# Minibinder mutations against a Methanothrix RelE/StbE toxin

The target is a RelE/StbE family addiction module toxin from Methanothrix, or possibly one domain of it.

Target sequence: MRCIYYRVPEFDRQFIKLTRKNKALKDRFINKIDQILINPDMGEPKSHRLKGVRAVHVDPFVIAYTIIDDCIVFLYLGHHNEAYGKTEEILQKDRTIELLKEINLLYDYL

Starting binder, 80 residues: MEELREMNEIANKLSWRALVNDDEELSEVARDLKFELIILYKHPNSDEVKERVSEYIEKIKKYDEEAYEKLKSLFEEFLQ

The site centres on the target strand carrying Y5, Y6 and R7. Target helices flank it, presenting D12, F15, I16, I30 and I33 on one side and L99, E102, L105 and L106 on the other. The binder meets this surface mainly through helices 1 and 2.

All structures and outcomes here are computed, and none has been confirmed by experiment. Each step mutates the template, meaning the best design so far, and is compared with it.

## Step 1: I38->V

Binder I38, in helix 2, rests against target E102. With valine there, the design ranks about the same, and the template stays. The pose shifts and V38 only grazes target M1 and E102, while binder K42 reaches target L106, perhaps compensating.

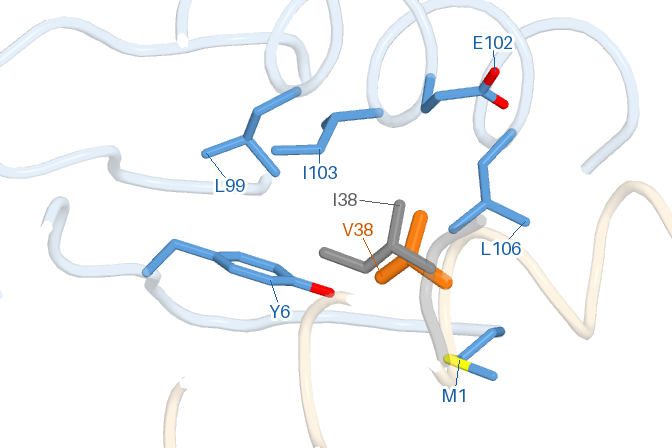
I38->V near target M1 and E102, with the old side chain gray, the new one orange and target residues blue. Here and below, any dashes link polar atoms that lie close in one sampled model; the discussion ignores those that don't recur across predictions.

## Step 2: K34->R

In helix 2, binder K34 lies against target Y6, close to the like charge of target R7. The predicted effect of arginine is large and positive, and this design becomes the template.

R34 keeps the Y6 contact and hydrogen bonds to the backbone of target Y5. In the shifted pose, binder R5 and N8 meet target M1, and binder R31 gains a backbone hydrogen bond with target Y6. Arginine's longer reach and branched donor group probably anchor the strand better.

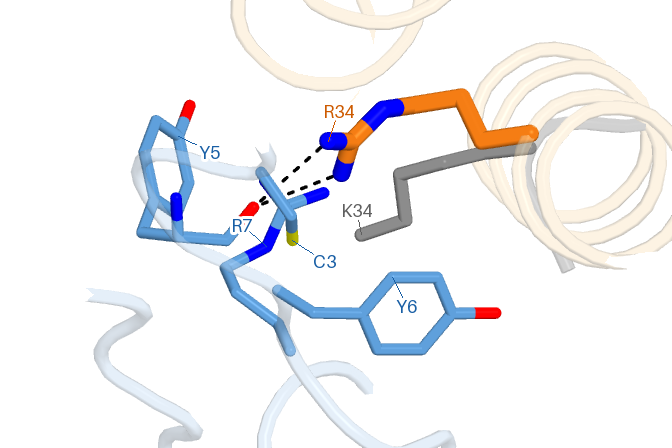
K34->R beside target Y5, Y6 and R7.

## Step 3: D32->E and I39->K

In helix 2, binder D32 has no steady contact, and I39 only brushes target E98 and E102. The pair ranks higher, and both mutations carry forward. E32 forms a salt bridge with target R95, while K39 forms one with target E98 and lies along E102. Long, oppositely charged side chains plausibly suit this target helix, though neither mutation is tested alone.

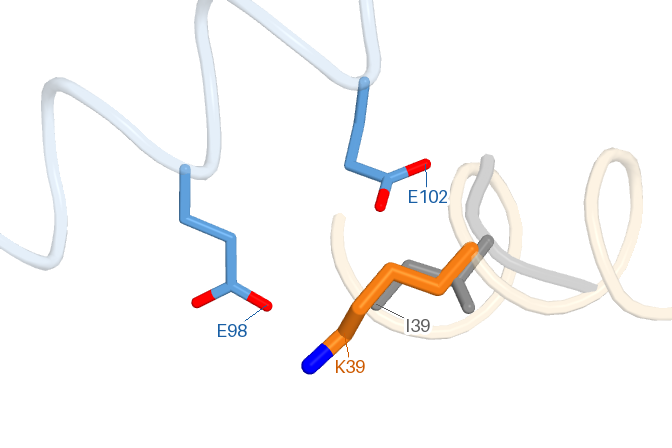
I39->K beside target E98 and E102.

## Step 4: E32->Q and K42->Y

Binder E32 pairs with target R95. Binder K42, at the end of helix 2, contacts target L105 and L106 and hydrogen bonds to the L105 backbone. The design ranks far lower and is dropped.

Q32 has no steady partner, and Y42 instead hydrogen bonds to target D70 and touches I103 and L106. Binder R31 loses its bonds to target Y6 and D12. The lost charge or the bulky ring could each be responsible.

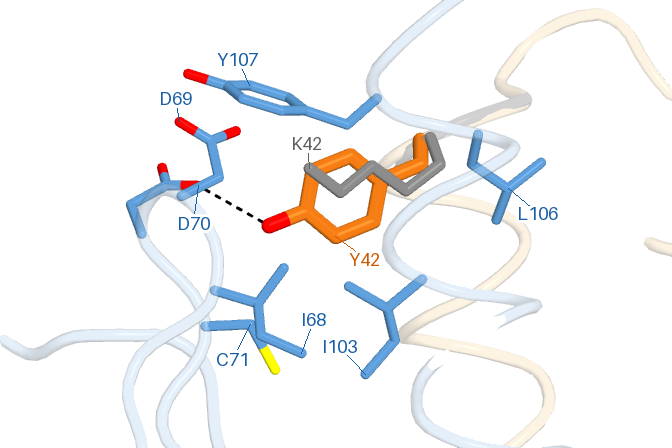
K42->Y near target D70, I103 and L106, with the old binder laid onto the new pose.

## Step 5: L4->W and R5->L

Early in helix 1, binder L4 grazes target M1 and binder R5 rests on it. These mutations are expected to hurt considerably, so the template stands. W4 reaches target L106, but L5 makes no steady contact, and binder N8 and R31 lose target M1 and Y6, respectively. The new packing apparently cannot replace the hold on the target's N-terminal stretch.

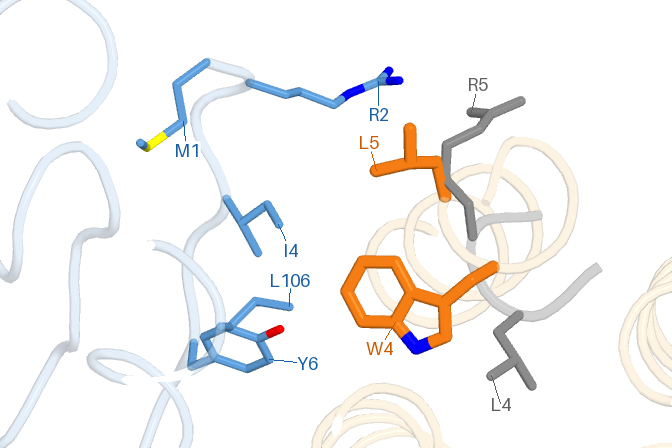
L4->W and R5->L near target M1, Y6 and L106.

## Step 6: Y41->F and H43->F

Binder Y41, in helix 2, contacts target M1 and L106 and hydrogen bonds to the M1 backbone. Binder H43, in the following loop, skims target E102. The predicted effect is strongly negative, and neither mutation is kept. F41 retains only L106, and F43 finds no steady partner. Losing the tyrosine hydroxyl is a likely cause, though F43 may contribute.

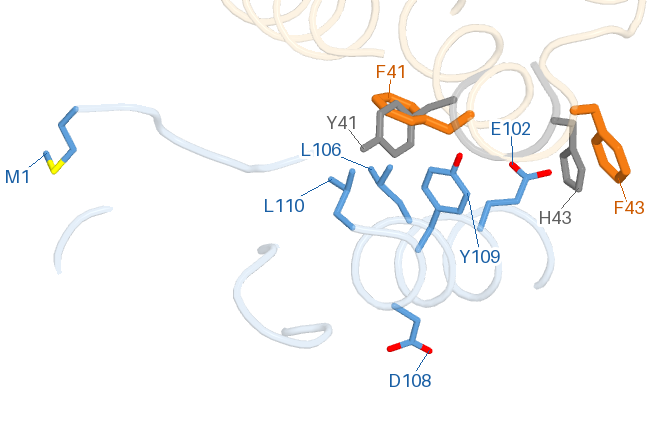
Y41->F and H43->F near target M1, E102 and L106.

## Step 7: E24->L and F35->Y

In helix 2, binder E24 touches target I16, and binder F35 sits among target Y6, R95, E98 and L99. This combination ranks lower and is set aside. L24 scarcely reaches I16, and Y35 keeps only R95 and L99. The added hydroxyl may fit this partly nonpolar patch poorly, but the loss of E24 could matter too.

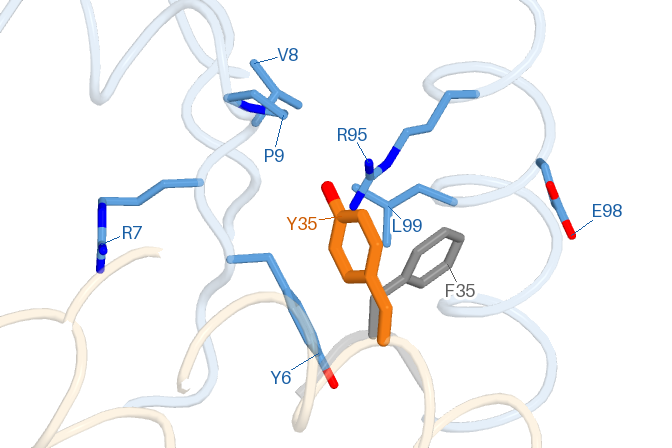
F35->Y among target Y6, R95, E98 and L99.

## Step 8: E24->Y

Binder E24, against target I16, now changes alone. Tyrosine is expected to hurt, and glutamate stays. Y24 still touches I16, so local packing does not explain the result. The cost may lie elsewhere, as binder R31 and F35 each lose an interaction with target Y6.

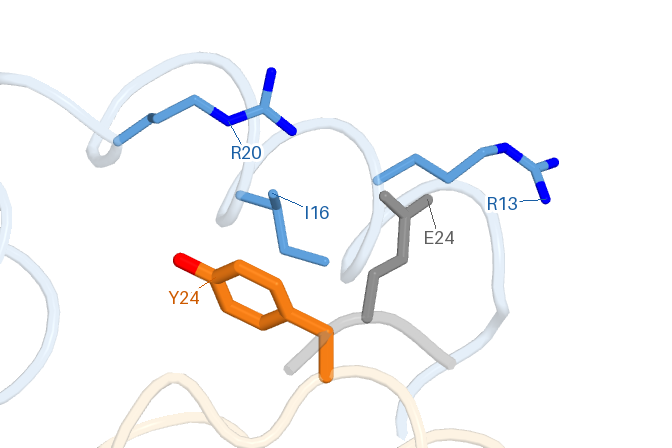
E24->Y near target R13, I16 and R20.

## Step 9: W16->Y and Y41->H

Binder W16, in helix 1, covers target R7, I30 and I33, while binder Y41 holds target M1 and L106. The result ranks far below the template and is discarded. Y16 trades its packing for a hydrogen bond to target D34, and H41 keeps L106 but loses M1. The smaller rings probably cover too little nonpolar surface, though their shares cannot be separated.

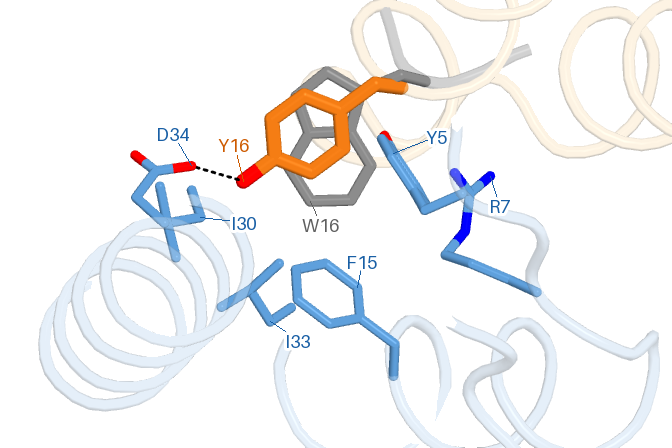
W16->Y near target R7, I30, I33 and D34.

## Step 10: L4->A and F35->K

Binder L4 lightly touches target M1, and binder F35 fills the patch around target Y6 and L99. A large negative effect is predicted, leaving the template unchanged. The pose shifts: A4 grazes target I4, and K35 keeps Y6 and L99 but leaves target R95 and E98. A positive charge beside nonpolar groups and an arginine may be unfavorable.

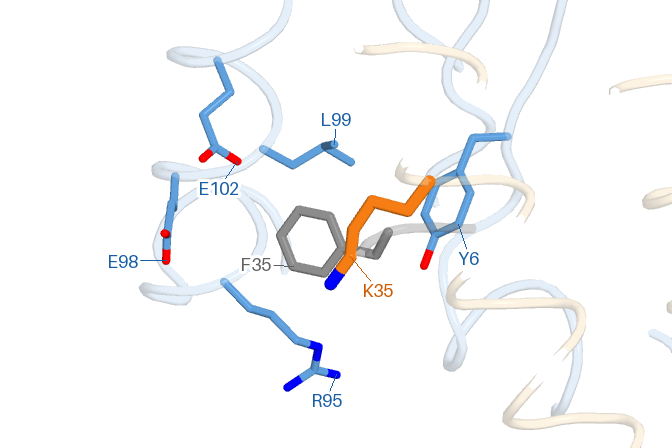
F35->K among target Y6, R95 and L99.

## Step 11: L19->V and K42->L

Binder L19, in helix 1, nestles among target R7, D12, F15 and I16, and binder K42 bonds to the target L105 backbone. The pair ranks much lower and is not kept. In a shifted pose, V19 reaches only I16, and L42 merely brushes target I68, D69, C71 and I103. Valine seems too short, and leucine's side chain cannot hydrogen bond, so either could explain the drop.

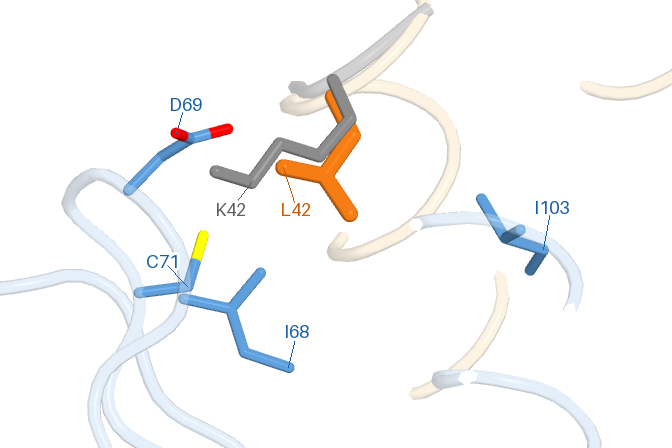
K42->L near target I68, D69, C71 and I103, with the old binder laid onto the new pose.

## Step 12: S27->V and K42->N

Binder S27, in helix 2, makes faint contact with target R7 and D12, while binder K42 engages target L105 and L106. Together the mutations are expected to help, and both enter the template.

V27 rests on D12. N42 hydrogen bonds to the backbone and side chain of target E102 and still touches L105. Its compact amide plausibly suits this end of the target helix, though the gain cannot be assigned to either mutation.

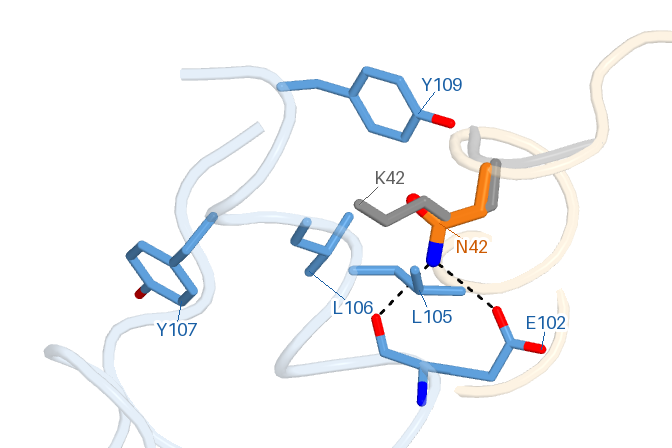
K42->N beside target E102, L105 and L106.

## Step 13: I38->L

Binder I38 now contacts target M1, Y6, E102 and L106. The predicted effect of leucine is neutral, so isoleucine remains. L38 keeps these neighbours and adds target I103, but binder R5 and R31 lose target M1 and Y6, respectively. The changes may cancel.

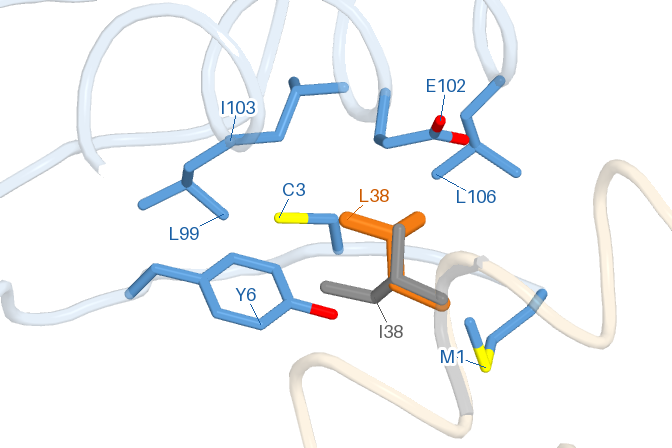
I38->L among target M1, Y6, E102, I103 and L106.

## Step 14: V27->A and K39->L

Binder V27 touches target D12, and binder K39 pairs with target E98 while lying along E102. The ranking hardly moves, and the template stays. A27 has no steady contact, L39 keeps only E102, and binder W16 regains target R7. Neither the valine contact nor this salt bridge appears essential.

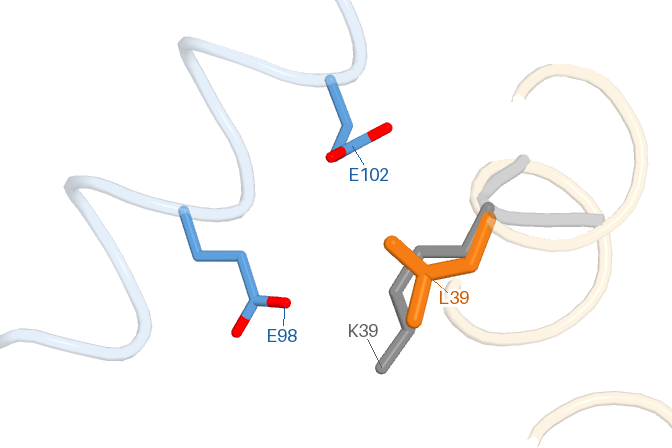
K39->L beside target E98 and E102.

## Step 15: K39->M

Here binder K39, the partner of target E98, changes alone. Methionine ranks about level with lysine, which is retained. M39 gives up the salt bridge but still lies against target E102, suggesting that the charge contributes little.

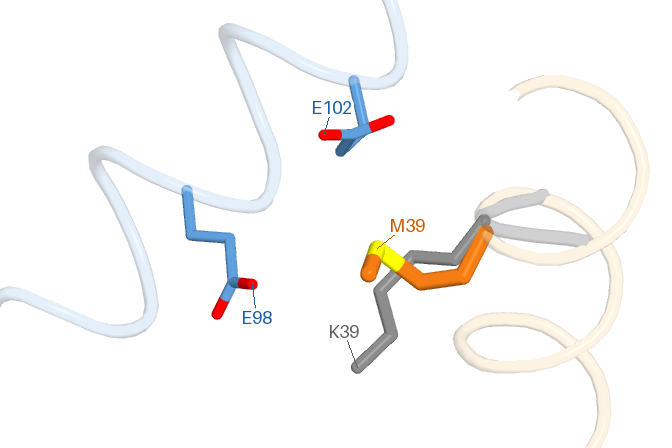
K39->M beside target E98 and E102.

## Step 16: W16->R and L19->H

Binder W16 covers target I30 and I33, and binder L19 contacts target R7, D12, F15 and I16. The predicted effect is negative, and both mutations are dropped. R16 forms a salt bridge with target D34 and H19 hydrogen bonds to D12, but they let go of the isoleucines. The polar bonds apparently do not repay the lost nonpolar packing.

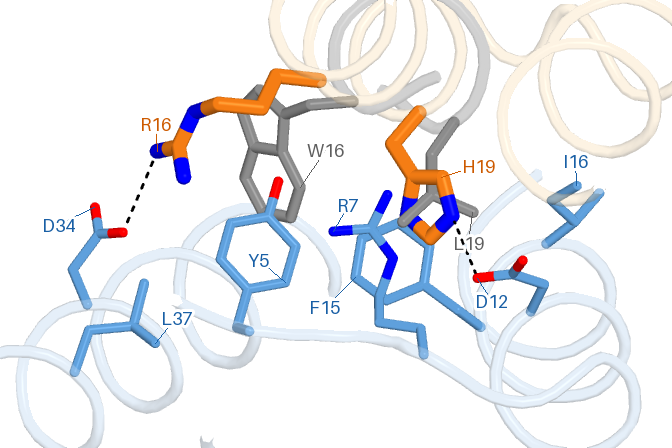
W16->R and L19->H near target D12, F15, I16 and D34.

## Step 17: R31->W

Binder R31, in helix 2, touches target Y6 and P9, with a backbone hydrogen bond to Y6 and a salt bridge to target D12. It also sits near the like charges of target R13 and R95. Tryptophan ranks lower, so arginine stays.

W31 bonds to the target R7 backbone and contacts V8, P9 and R95. Losing the D12 and Y6 interactions probably outweighs any relief from repulsion.

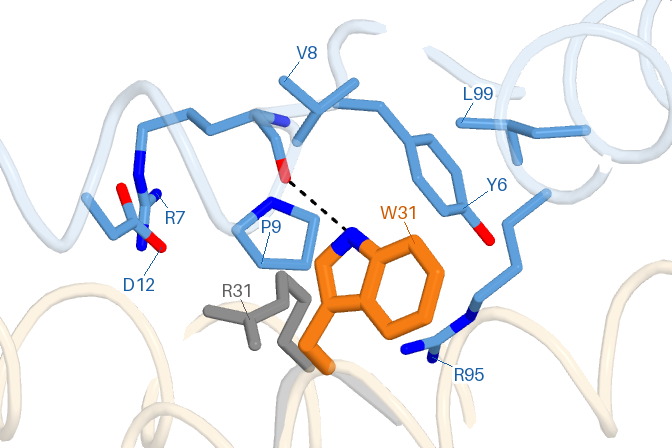
R31->W near target Y6, R7, P9, D12 and R95.

## Step 18: R5->P and F35->L

Binder R5 rests on target M1, and binder F35 contacts target Y6, R95, E98, L99 and E102. Little change is predicted, and the template is kept. P5 still meets M1, and L35 retains Y6 and L99. Nonpolar contact with these residues may be enough at position 35.

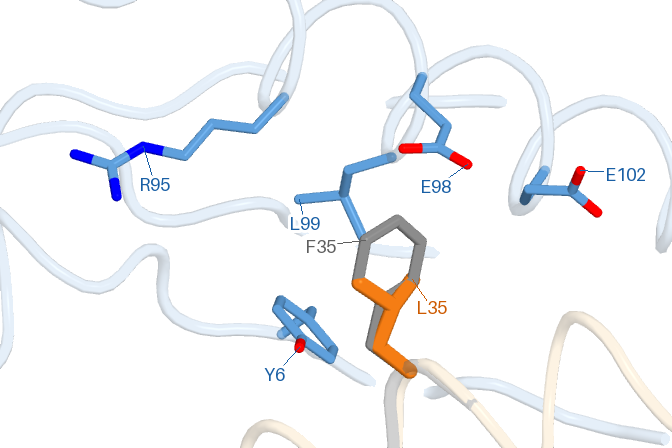
F35->L among target Y6, R95, L99 and E102.

## The design with S27->V, D32->E, K34->R, I39->K and K42->N

The best design overall comes from step 12. It ranks far higher than the start, and its interface is predicted with confidence.

Final sequence: MEELREMNEIANKLSWRALVNDDEELVEVARELRFELIKLYNHPNSDEVKERVSEYIEKIKKYDEEAYEKLKSLFEEFLQ

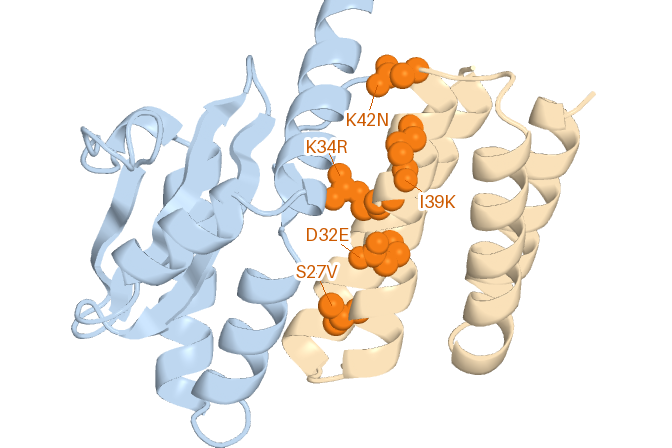
The final complex, with the target pale blue, the binder pale orange and side chains that differ from the start as orange spheres.

## What this target wants from a binder

The predictions favor hydrogen bonds to the target's N-terminal stretch. Binder R34, bonding to the target Y5 backbone, is the clearest single gain. Arginine also suits binder position 31, linking target Y6 and D12, and tyrosine appears to suit position 41, reaching the target M1 backbone.

Around these anchors they favor nonpolar packing: binder W16 on target I30 and I33, binder L19 on target F15 and I16, and phenylalanine or leucine at binder position 35 on target Y6 and L99. The best design also carries E24, E32 and N42, which meet target I16 and R20, R95, and E102, respectively. Most of this evidence comes from paired mutations. Binder position 38 tolerates similar aliphatic residues, and position 39 needs no charge.

The predictions argue against aromatic replacements at binder positions 24 and 31. Less certainly, they disfavor smaller or more polar residues at 16 and 19, a charge or hydroxyl at 35, replacing tyrosine at 41, and bulky hydrophobic residues at 42.